The starting design is a 115-residue nanobody modelled against human Protein C10. Its three binding loops, CDR1 to CDR3, lie across a largely helical face of the target and reach an adjoining loop. All structures and outcomes described here come from computational prediction, and no binding has been measured.

Target sequence: ASASTQPAALSAEQAKVVLAEVIQAFSAPENAVRMDEARDNACNDMGKMLQFVLPVATQIQQEVIKAYGFSCDGEGVLKFARLVKSYEAQDPEIASLSGKLKALFLPPMTLPPHGPAAGGSVAAS

Starting design: QLQLVESGGGLVQAGGSMRLSCAASRNSFTYLMGWHRQAPGKQRELVAKISPDRPDYADSVKGRFTISRDNTKNTVYLQMNSLKVEDTAVYYCAAESMYFLQKYWGQGTQVTVSS

Here is the predicted structure of the unmutated complex.
């Protein structure tokens, strides 16, 4: 059935369902192969991770979340991420699922866990 | 620590071309990068954005502007062709990091199109 709900209307319980479905999609054989190939091409190079891995990860997420009213583009993925973020402080299960999802396609953190909230204008030492 | 450094603005005749560049100071896994503009007396509007898999454009610039991205340099470009006086604005680079979901803005660069 087609979803007609707006993305901002998803409840925390609905967000958990969608998160679990996205995580599962990365495990589907065809997607797992796509991701493994992309990671091999990136060779642990941060710039190549953006070039090879992120486009594939974006497409996999788009294929799932479009059924829940998110646009089939990168903005849709970001809106979904922001929706999930809005629940993380109050729901440890959502925080856990979000962490699992990020670990599937983002490299291990080699940078500080926080960037400046006000952008480049507040960067200090 | 992420800074966006814009370049390429200036004065150009109507019908001319100009290329804007915006480099992120560090690799922060900027997921979405793009350009917005604000003309005198108007609200800031999206011009173009680019995600890892595709660009997207405002209707007013389709066919005239092209956004592209070099992920190895964390740099986004805006090629502006067939410029019109109504394209005159301050153009702002924007980026969003997937790790932090924080939106970053450049300081803006003036583009002035004279007739």
């Amino acid at each position: 059935a087609s979803a007609s709900t707006q993305p901002a209307a998803l409840s925390a319980e609905q967000a958990k369902v969608v998160l679990a479905e996205v995580i599962q999609a990365f495990s589907a054989p065809e997607n797992a192969v796509r991701m493994d190939e992309a990671r091999d091409n990136a060779c642990n190079d941060m710039g190549k991770m953006l070039q090879f891995v992120l486009p594939v990860a974006t497409q996999i997420q788009q294929e799932v979340i479009k059924a829940y009213g998110f646009s089939c583009d990168g903005e849709g993925v970001l809106k979904f991420a922001r929706l999930v973020k809005s629940y993380e402080a109050q729901d440890p299960e959502i925080a856990s699922l979000s962490g699992k999802l990020k670990a599937l396609f983002l490299p291990p953190m080699t940078l500080p866990p926080h960037g400046p909230a006000a952008g480049g204008s507040v960067a200090a030492s | 620590q992420l800074q966006l450094v814009e370049s390429g603005g200036g004065l150009v005749q109507a019908g001319g071309s100009m290329r804007l560049s915006c480099a992120a100071s560090r690799n922060s896994f900027t997921y979405l990068m793009g350009w917005h503009r604000q003309a005198p007396g108007k609200q800031r509007e999206l011009v173009a954005k680019i995600s890892p898999d595709r660009p997207d454009y405002a209707d007013s610039v389709k066919g005239r502007f092209t956004i592209s991205r070099d992920n190895t340099k964390n740099t986004v470009y805006l090629q502006m062709n067939s410029l019109k006086v109504e394209d005159t604005a301050v153009y702002y680079c924007a980026a969003e990091s997937m790790y932090f979901l924080q939106k970053y803005w450049g300081q803006g660069t003036q583009v002035t199109v004279s007739s």

Residues are numbered sequentially along each chain, not by an antibody scheme. In the binder's CDR1, Phe29 rests among target Met46, Met49, Leu50 and Pro107, while Tyr31 lies between target Leu54 and Leu78. CDR2 sets Pro52 against target Leu54 and Pro55, and CDR3 brings Met98 and Tyr99 to the target loop spanning Phe105 to Pro107. Salt bridges link binder Lys49 to target Glu75 and binder Glu96 to target Arg82. Each candidate carries substitutions in the binder and is compared with the working design, the best design up to that point.

The first candidate changes tyrosine 104 to valine in CDR3, where the tyrosine touches target Gly119. Predicted binding is far weaker, and the starting design is kept. The complex cannot be modelled with confidence. So modest a contact hardly explains the loss, though the ring may also support the shape of CDR3.

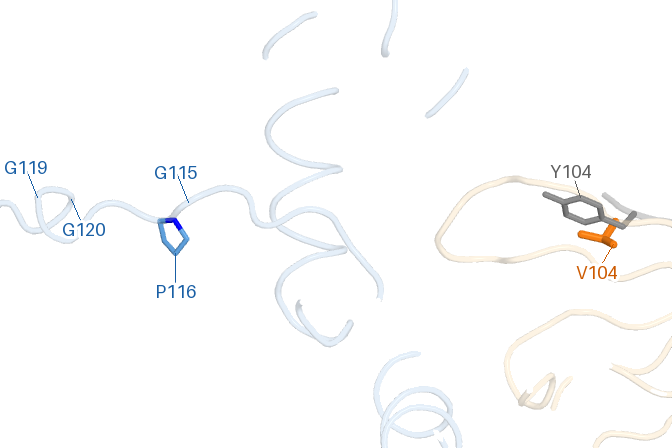
Tyrosine 104 to valine near target Pro116, Gly119 and Gly120, with the old side chain in gray, the new one in orange and target residues in blue. In every panel, a dashed line is a polar contact in that particular model; the text counts only contacts that most of the models share.

The next candidate combines aspartate 53 to leucine in CDR2 with phenylalanine 100 to aspartate in CDR3. Asp53 hydrogen-bonds to target Gln62, whereas Phe100 only grazes target Lys85 and Pro112. Predicted binding is greatly improved, and both substitutions enter the working design. The nanobody shifts, with Leu53 settling against target Pro55, Thr58, Gln59 and Gly74, and the backbone of Asp100 hydrogen-bonding to target Lys85. Added nonpolar packing and the removal of a little-used aromatic ring may both help, but their shares cannot be separated.

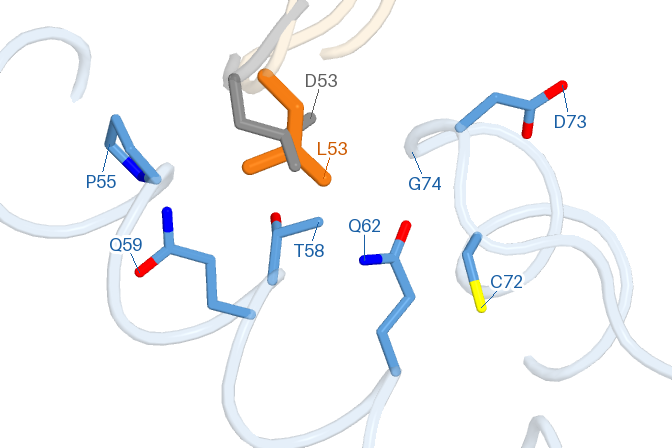
Aspartate 53 to leucine, with target Pro55, Thr58, Gln59, Gln62 and Gly74.

Serine 51 to aspartate in CDR2 is then paired with methionine 98 to isoleucine in CDR3. Ser51 hydrogen-bonds to the backbone of target Asp73 and touches Gly74, while Met98 lies against target Leu78, Phe105 and Leu106. The pair is predicted to be severely damaging and is dropped. No reliable binding arrangement emerges, and this candidate alone cannot show which change is responsible.

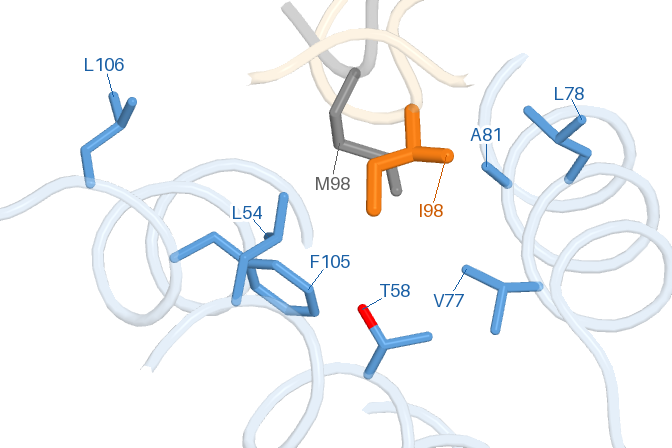
Methionine 98 to isoleucine amid target Leu78, Phe105 and Leu106.

Serine 51 to aspartate is also made alone, again replacing the hydroxyl beside target Asp73 and Gly74. This candidate slightly outperforms the working design in silico and succeeds it. Asp51 still touches target Gly74 and now hydrogen-bonds to its backbone, and binder Arg54 gains a bond to the backbone of target Cys72. These small adjustments may account for the gain. The preceding loss therefore appears to depend on Ile98, at least in that sequence.

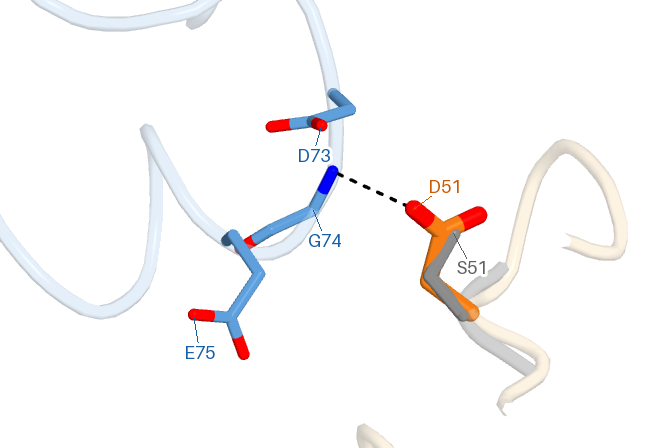
Serine 51 to aspartate beside target Asp73, Gly74 and Glu75.

In CDR1, phenylalanine 29 to leucine is combined with tyrosine 31 to phenylalanine. Phe29 contacts target Met46, Met49, Leu50, Leu54, Leu106 and Pro107. Tyr31 meets target Leu54, Gly74, Val77 and Leu78 and hydrogen-bonds to Thr58. Predicted binding is sharply reduced, so both original residues stay. The binder's placement becomes uncertain, possibly because it loses nonpolar bulk and a hydrogen-bonding hydroxyl at once.

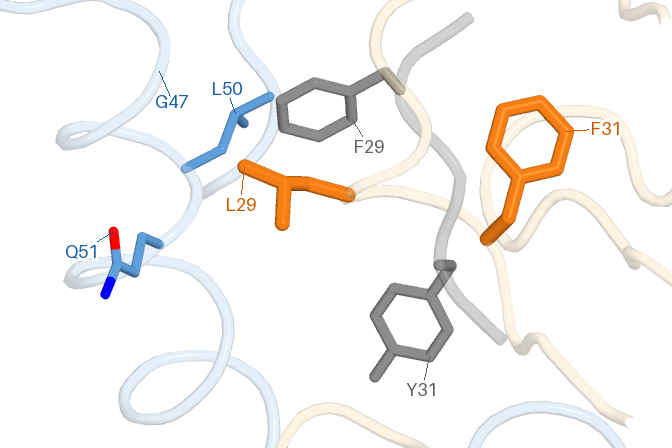
Phenylalanine 29 to leucine and tyrosine 31 to phenylalanine, with the old binder laid onto the new pose near target Gly47, Leu50 and Gln51.

Another candidate joins phenylalanine 29 to leucine, in that same hydrophobic patch, with glutamate 96 to tryptophan in CDR3. Glu96 touches target Leu78 and forms the salt bridge to Arg82. The combination is predicted to diminish binding and is set aside. Leu29 keeps the helical contacts but no longer reaches target Leu106 or Pro107, and Trp96 lies against target Leu78 and Arg82 with no charge to pair. Either loss could contribute.

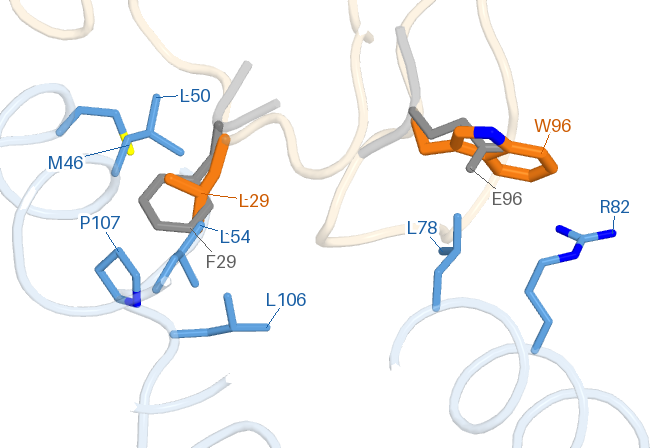
Phenylalanine 29 to leucine and glutamate 96 to tryptophan, with target Met46, Leu50, Leu78, Arg82 and Pro107.

Methionine 98 to leucine alters only the side chain facing target Leu78, Phe105 and Leu106. Predicted binding is much weaker, and methionine is retained. There is no dependable model of the new contacts. Both residues are nonpolar and similar in size, which suggests that shape matters here, with flexible methionine fitting where leucine's forked end does not.

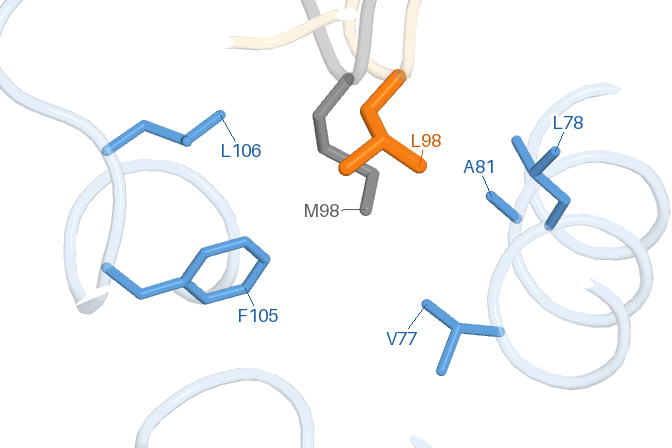
Methionine 98 to leucine near target Leu78, Ala81, Phe105 and Leu106.

Threonine 30 to leucine and leucine 32 to tryptophan are made together in CDR1. Thr30 has only marginal contact with target Leu50 and Leu54, and Leu32 rests on target Leu78. The pair is predicted to boost binding and is carried forward. Leu30 merely brushes target Leu50, as Trp32 does Leu78 and Arg82, so their direct contacts do not explain the gain. They may instead reposition the loop: binder Asn27 gains a hydrogen bond to the backbone of target Met46, and binder Tyr31 trades its bond to target Thr58 for one to the Gly74 backbone, where binder Asp51 loses its own.

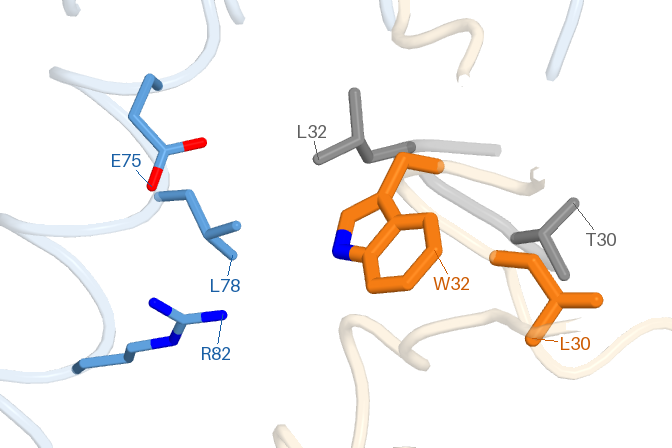
Leucine 32 to tryptophan and threonine 30 to leucine, with target Glu75, Leu78 and Arg82.

The following candidate changes leucine 30 to phenylalanine, at the edge of target Leu50, and methionine 98 to isoleucine, against target Phe105 and Leu106. Predicted binding is essentially unchanged, and neither substitution is adopted. Phe30 remains peripheral, while Ile98 keeps both loop contacts and adds target Leu54. The contrast with the earlier Ile98 candidate suggests that its fit depends on the surrounding binder residues.

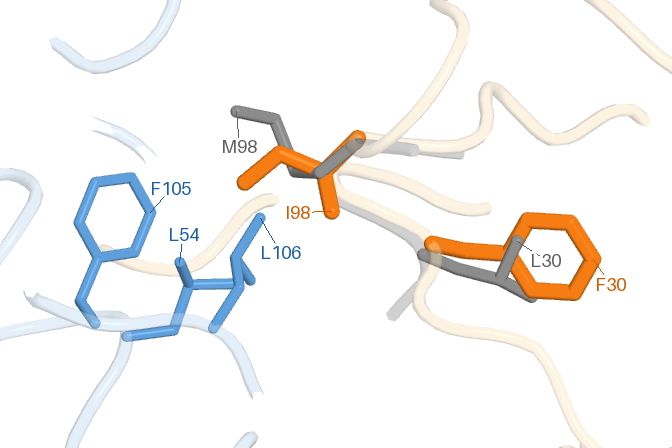
Methionine 98 to isoleucine and leucine 30 to phenylalanine, with target Leu54, Phe105 and Leu106.

Leucine 53 to tyrosine is next coupled with methionine 98 to aspartate. Leu53 now lies against target Thr58, Gln59 and Asp73, and Met98 against target Phe105 and Leu106. This candidate underperforms by a wide margin in silico and is discarded. It yields no trustworthy pose. A charge beside the nonpolar target loop would probably be costly, although crowding by the larger tyrosine is also possible.

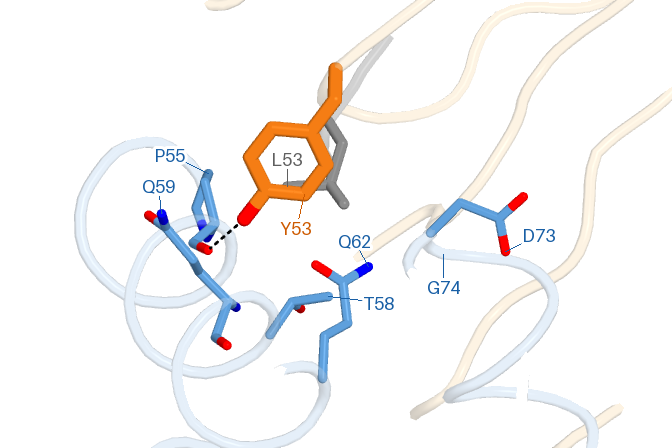
Leucine 53 to tyrosine among target Thr58, Gln59, Gln62 and Asp73.

In CDR3, leucine 101 to arginine replaces a side chain that sits against target Ala81 and Lys85. The substitution is predicted to be highly damaging, so leucine stays. The resulting placement is too uncertain to interpret, but arginine plausibly sacrifices a nonpolar fit while bringing positive charge toward target Lys85 and Arg82.

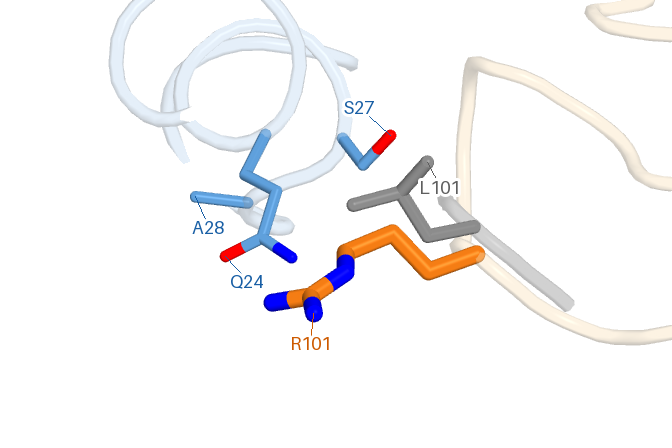
Leucine 101 to arginine, with the old binder laid onto the new pose near target Gln24, Ser27 and Ala28.

Methionine 98 to isoleucine is then combined with aspartate 100 to threonine. Met98 contacts target Phe105 and Leu106, and Asp100 bonds through its backbone to target Lys85. The pair is predicted to be tolerated without real benefit, leaving the working design as it is. Ile98 again adds target Leu54, and Thr100 preserves the hydrogen bond, presumably because a backbone interaction does not require an acidic side chain.

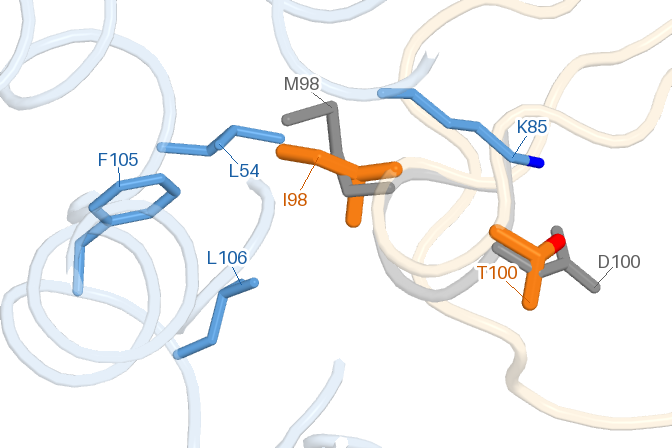
Methionine 98 to isoleucine and aspartate 100 to threonine, with target Leu54, Lys85, Phase105 and Leu106.

A further candidate carries phenylalanine 29 to aspartate and proline 52 to isoleucine. Phe29 bridges the target's Met46 helix and Pro107 loop, and Pro52 meets target Leu54 and Pro55. Predicted binding is greatly reduced, and neither change is kept. No well-defined complex is obtained. A carboxylate is likely to suit the hydrophobic patch poorly, and removing proline may also alter the CDR2 turn.

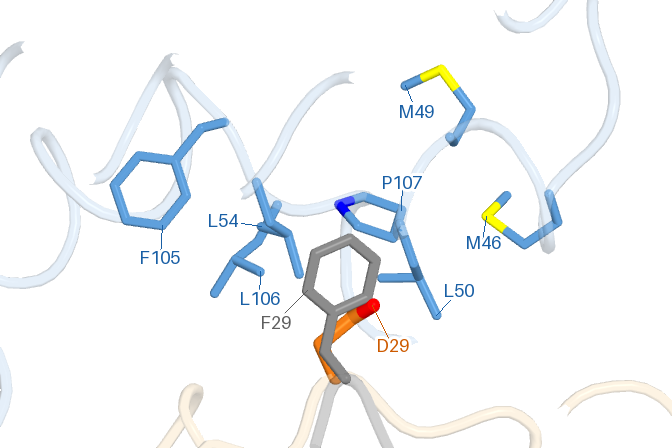
Phenylalanine 29 to aspartate, with target Met46, Met49, Leu50, Leu54 and Pro107.

Tyrosine 99 to valine changes a CDR3 residue that lies along target Leu106 and Pro107 and hydrogen-bonds to the Pro107 backbone. Predicted binding is about the same, and the working design keeps tyrosine. Val99 touches target Thr110 instead, and new contacts appear with the ends of the target chain. The tyrosine's interactions seem to be dispensable or offset elsewhere.

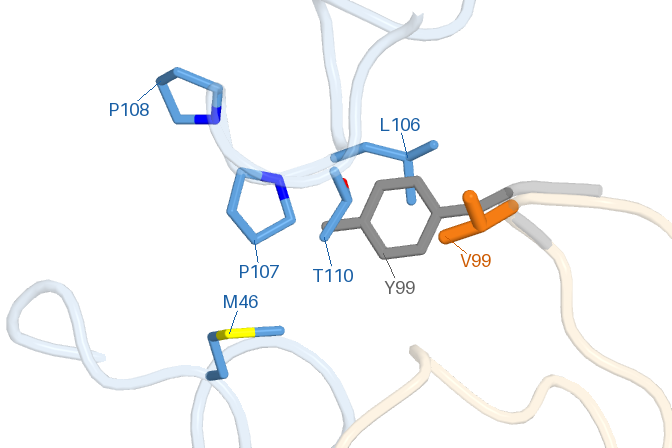
Tyrosine 99 to valine beside target Leu106, Pro107 and Thr110.

Phenylalanine 29 to valine is made by itself, replacing the ring that spans target Met46, Met49, Leu50, Leu54, Leu106 and Pro107. Predicted binding is weaker, so phenylalanine remains. Val29 holds part of the patch but loses target Met46 and Leu54, and binder Asn27 also parts from Met46. Valine is probably too small to fill this site, a reading consistent with both leucine-containing candidates at this position.

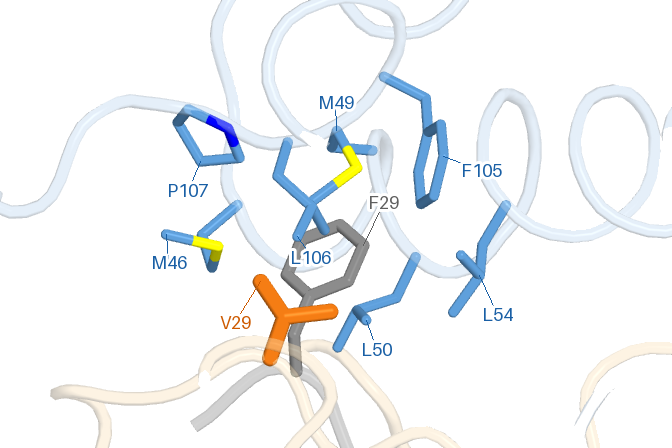
Phenylalanine 29 to valine among target Met46, Met49, Leu50, Leu54, Leu106 and Pro107.

Asparagine 27 to phenylalanine in CDR1 is paired with proline 52 to leucine in CDR2. Asn27 touches target Met46 and bonds to its backbone, while Pro52 rests on target Leu54 and Pro55. The candidate underperforms in silico and is not retained. Phe27 contacts target Met46, Gly47 and Leu50 without the hydrogen bond, and Leu52 exchanges target Pro55 for Leu50. Binder Tyr31 also loses target Thr58 and Gly74, suggesting that the added bulk disturbs the seating of the loops.

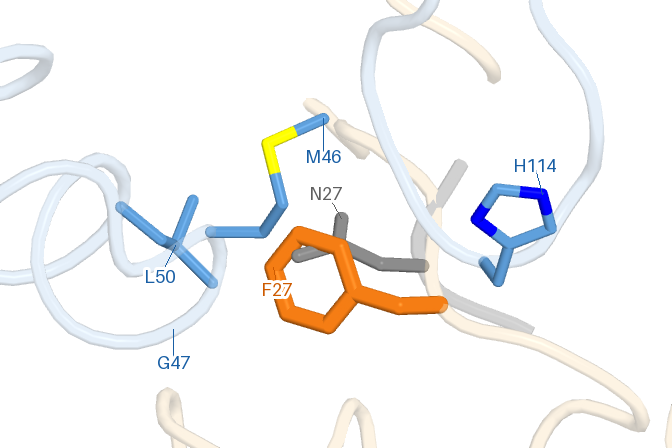
Asparagine 27 to phenylalanine near target Met46, Gly47 and Leu50.

Methionine 98 to isoleucine is examined alone, at its contact with target Phe105 and Leu106. Predicted binding is effectively unchanged, and methionine is kept. Ile98 touches only target Leu106, while the backbone of binder Tyr99 gains a hydrogen bond to target Lys102. Isoleucine thus appears acceptable after the changes at binder positions 30 and 32, although it is predicted to be strongly damaging without them.

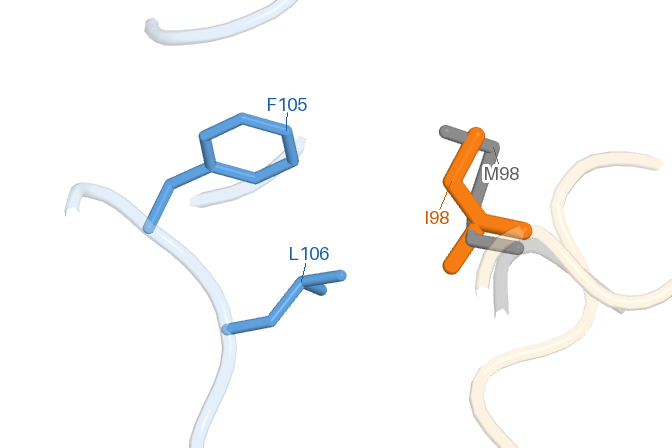
Methionine 98 to isoleucine against target Phe105 and Leu106.

The best design overall carries threonine 30 to leucine, leucine 32 to tryptophan, serine 51 to aspartate, aspartate 53 to leucine and phenylalanine 100 to aspartate. Its predicted binding is far stronger than that of the starting design, and its interface is modelled with confidence.

Final design: QLQLVESGGGLVQAGGSMRLSCAASRNSFLYWMGWHRQAPGKQRELVAKIDPLRPDYADSVKGRFTISRDNTKNTVYLQMNSLKVEDTAVYYCAAESMYDLQKYWGQGTQVTVSS

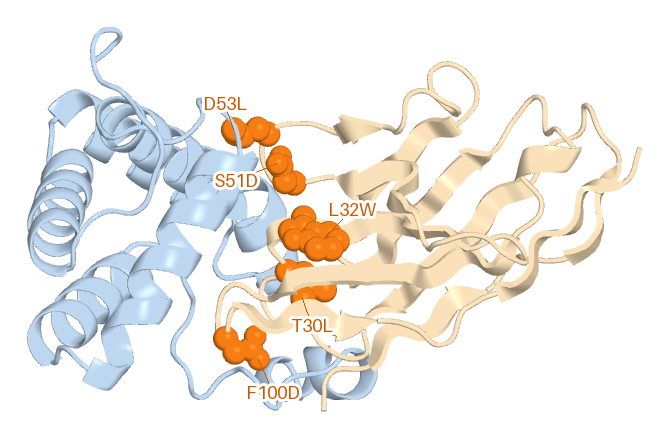
The whole final complex, with the target in pale blue, the binder in pale orange and side chains that differ from the start as orange spheres.

Against this target, the predictions favor a binder that covers the nonpolar surface shared by the helices and the Phe105 to Pro107 loop. Single substitutions support a large aromatic residue at binder position 29, leucine at 101 against target Ala81 and Lys85, and methionine at 98, where isoleucine is tolerated only in some sequences. They also support tyrosine at 104, for unclear reasons, and slightly favor aspartate at 51. Evidence from paired changes favors Leu53 with Asp100, and Leu30 with Trp32, along with keeping the compact Pro52 and the polar contacts of Asn27, Tyr31 and Glu96. Binder positions 30, 99 and 100 accept some variation. The predictions argue against smaller side chains at 29, leucine at 98, valine at 104 and arginine at 101 and, less directly, against acidic residues at 29 or 98, where the target offers hydrophobic partners.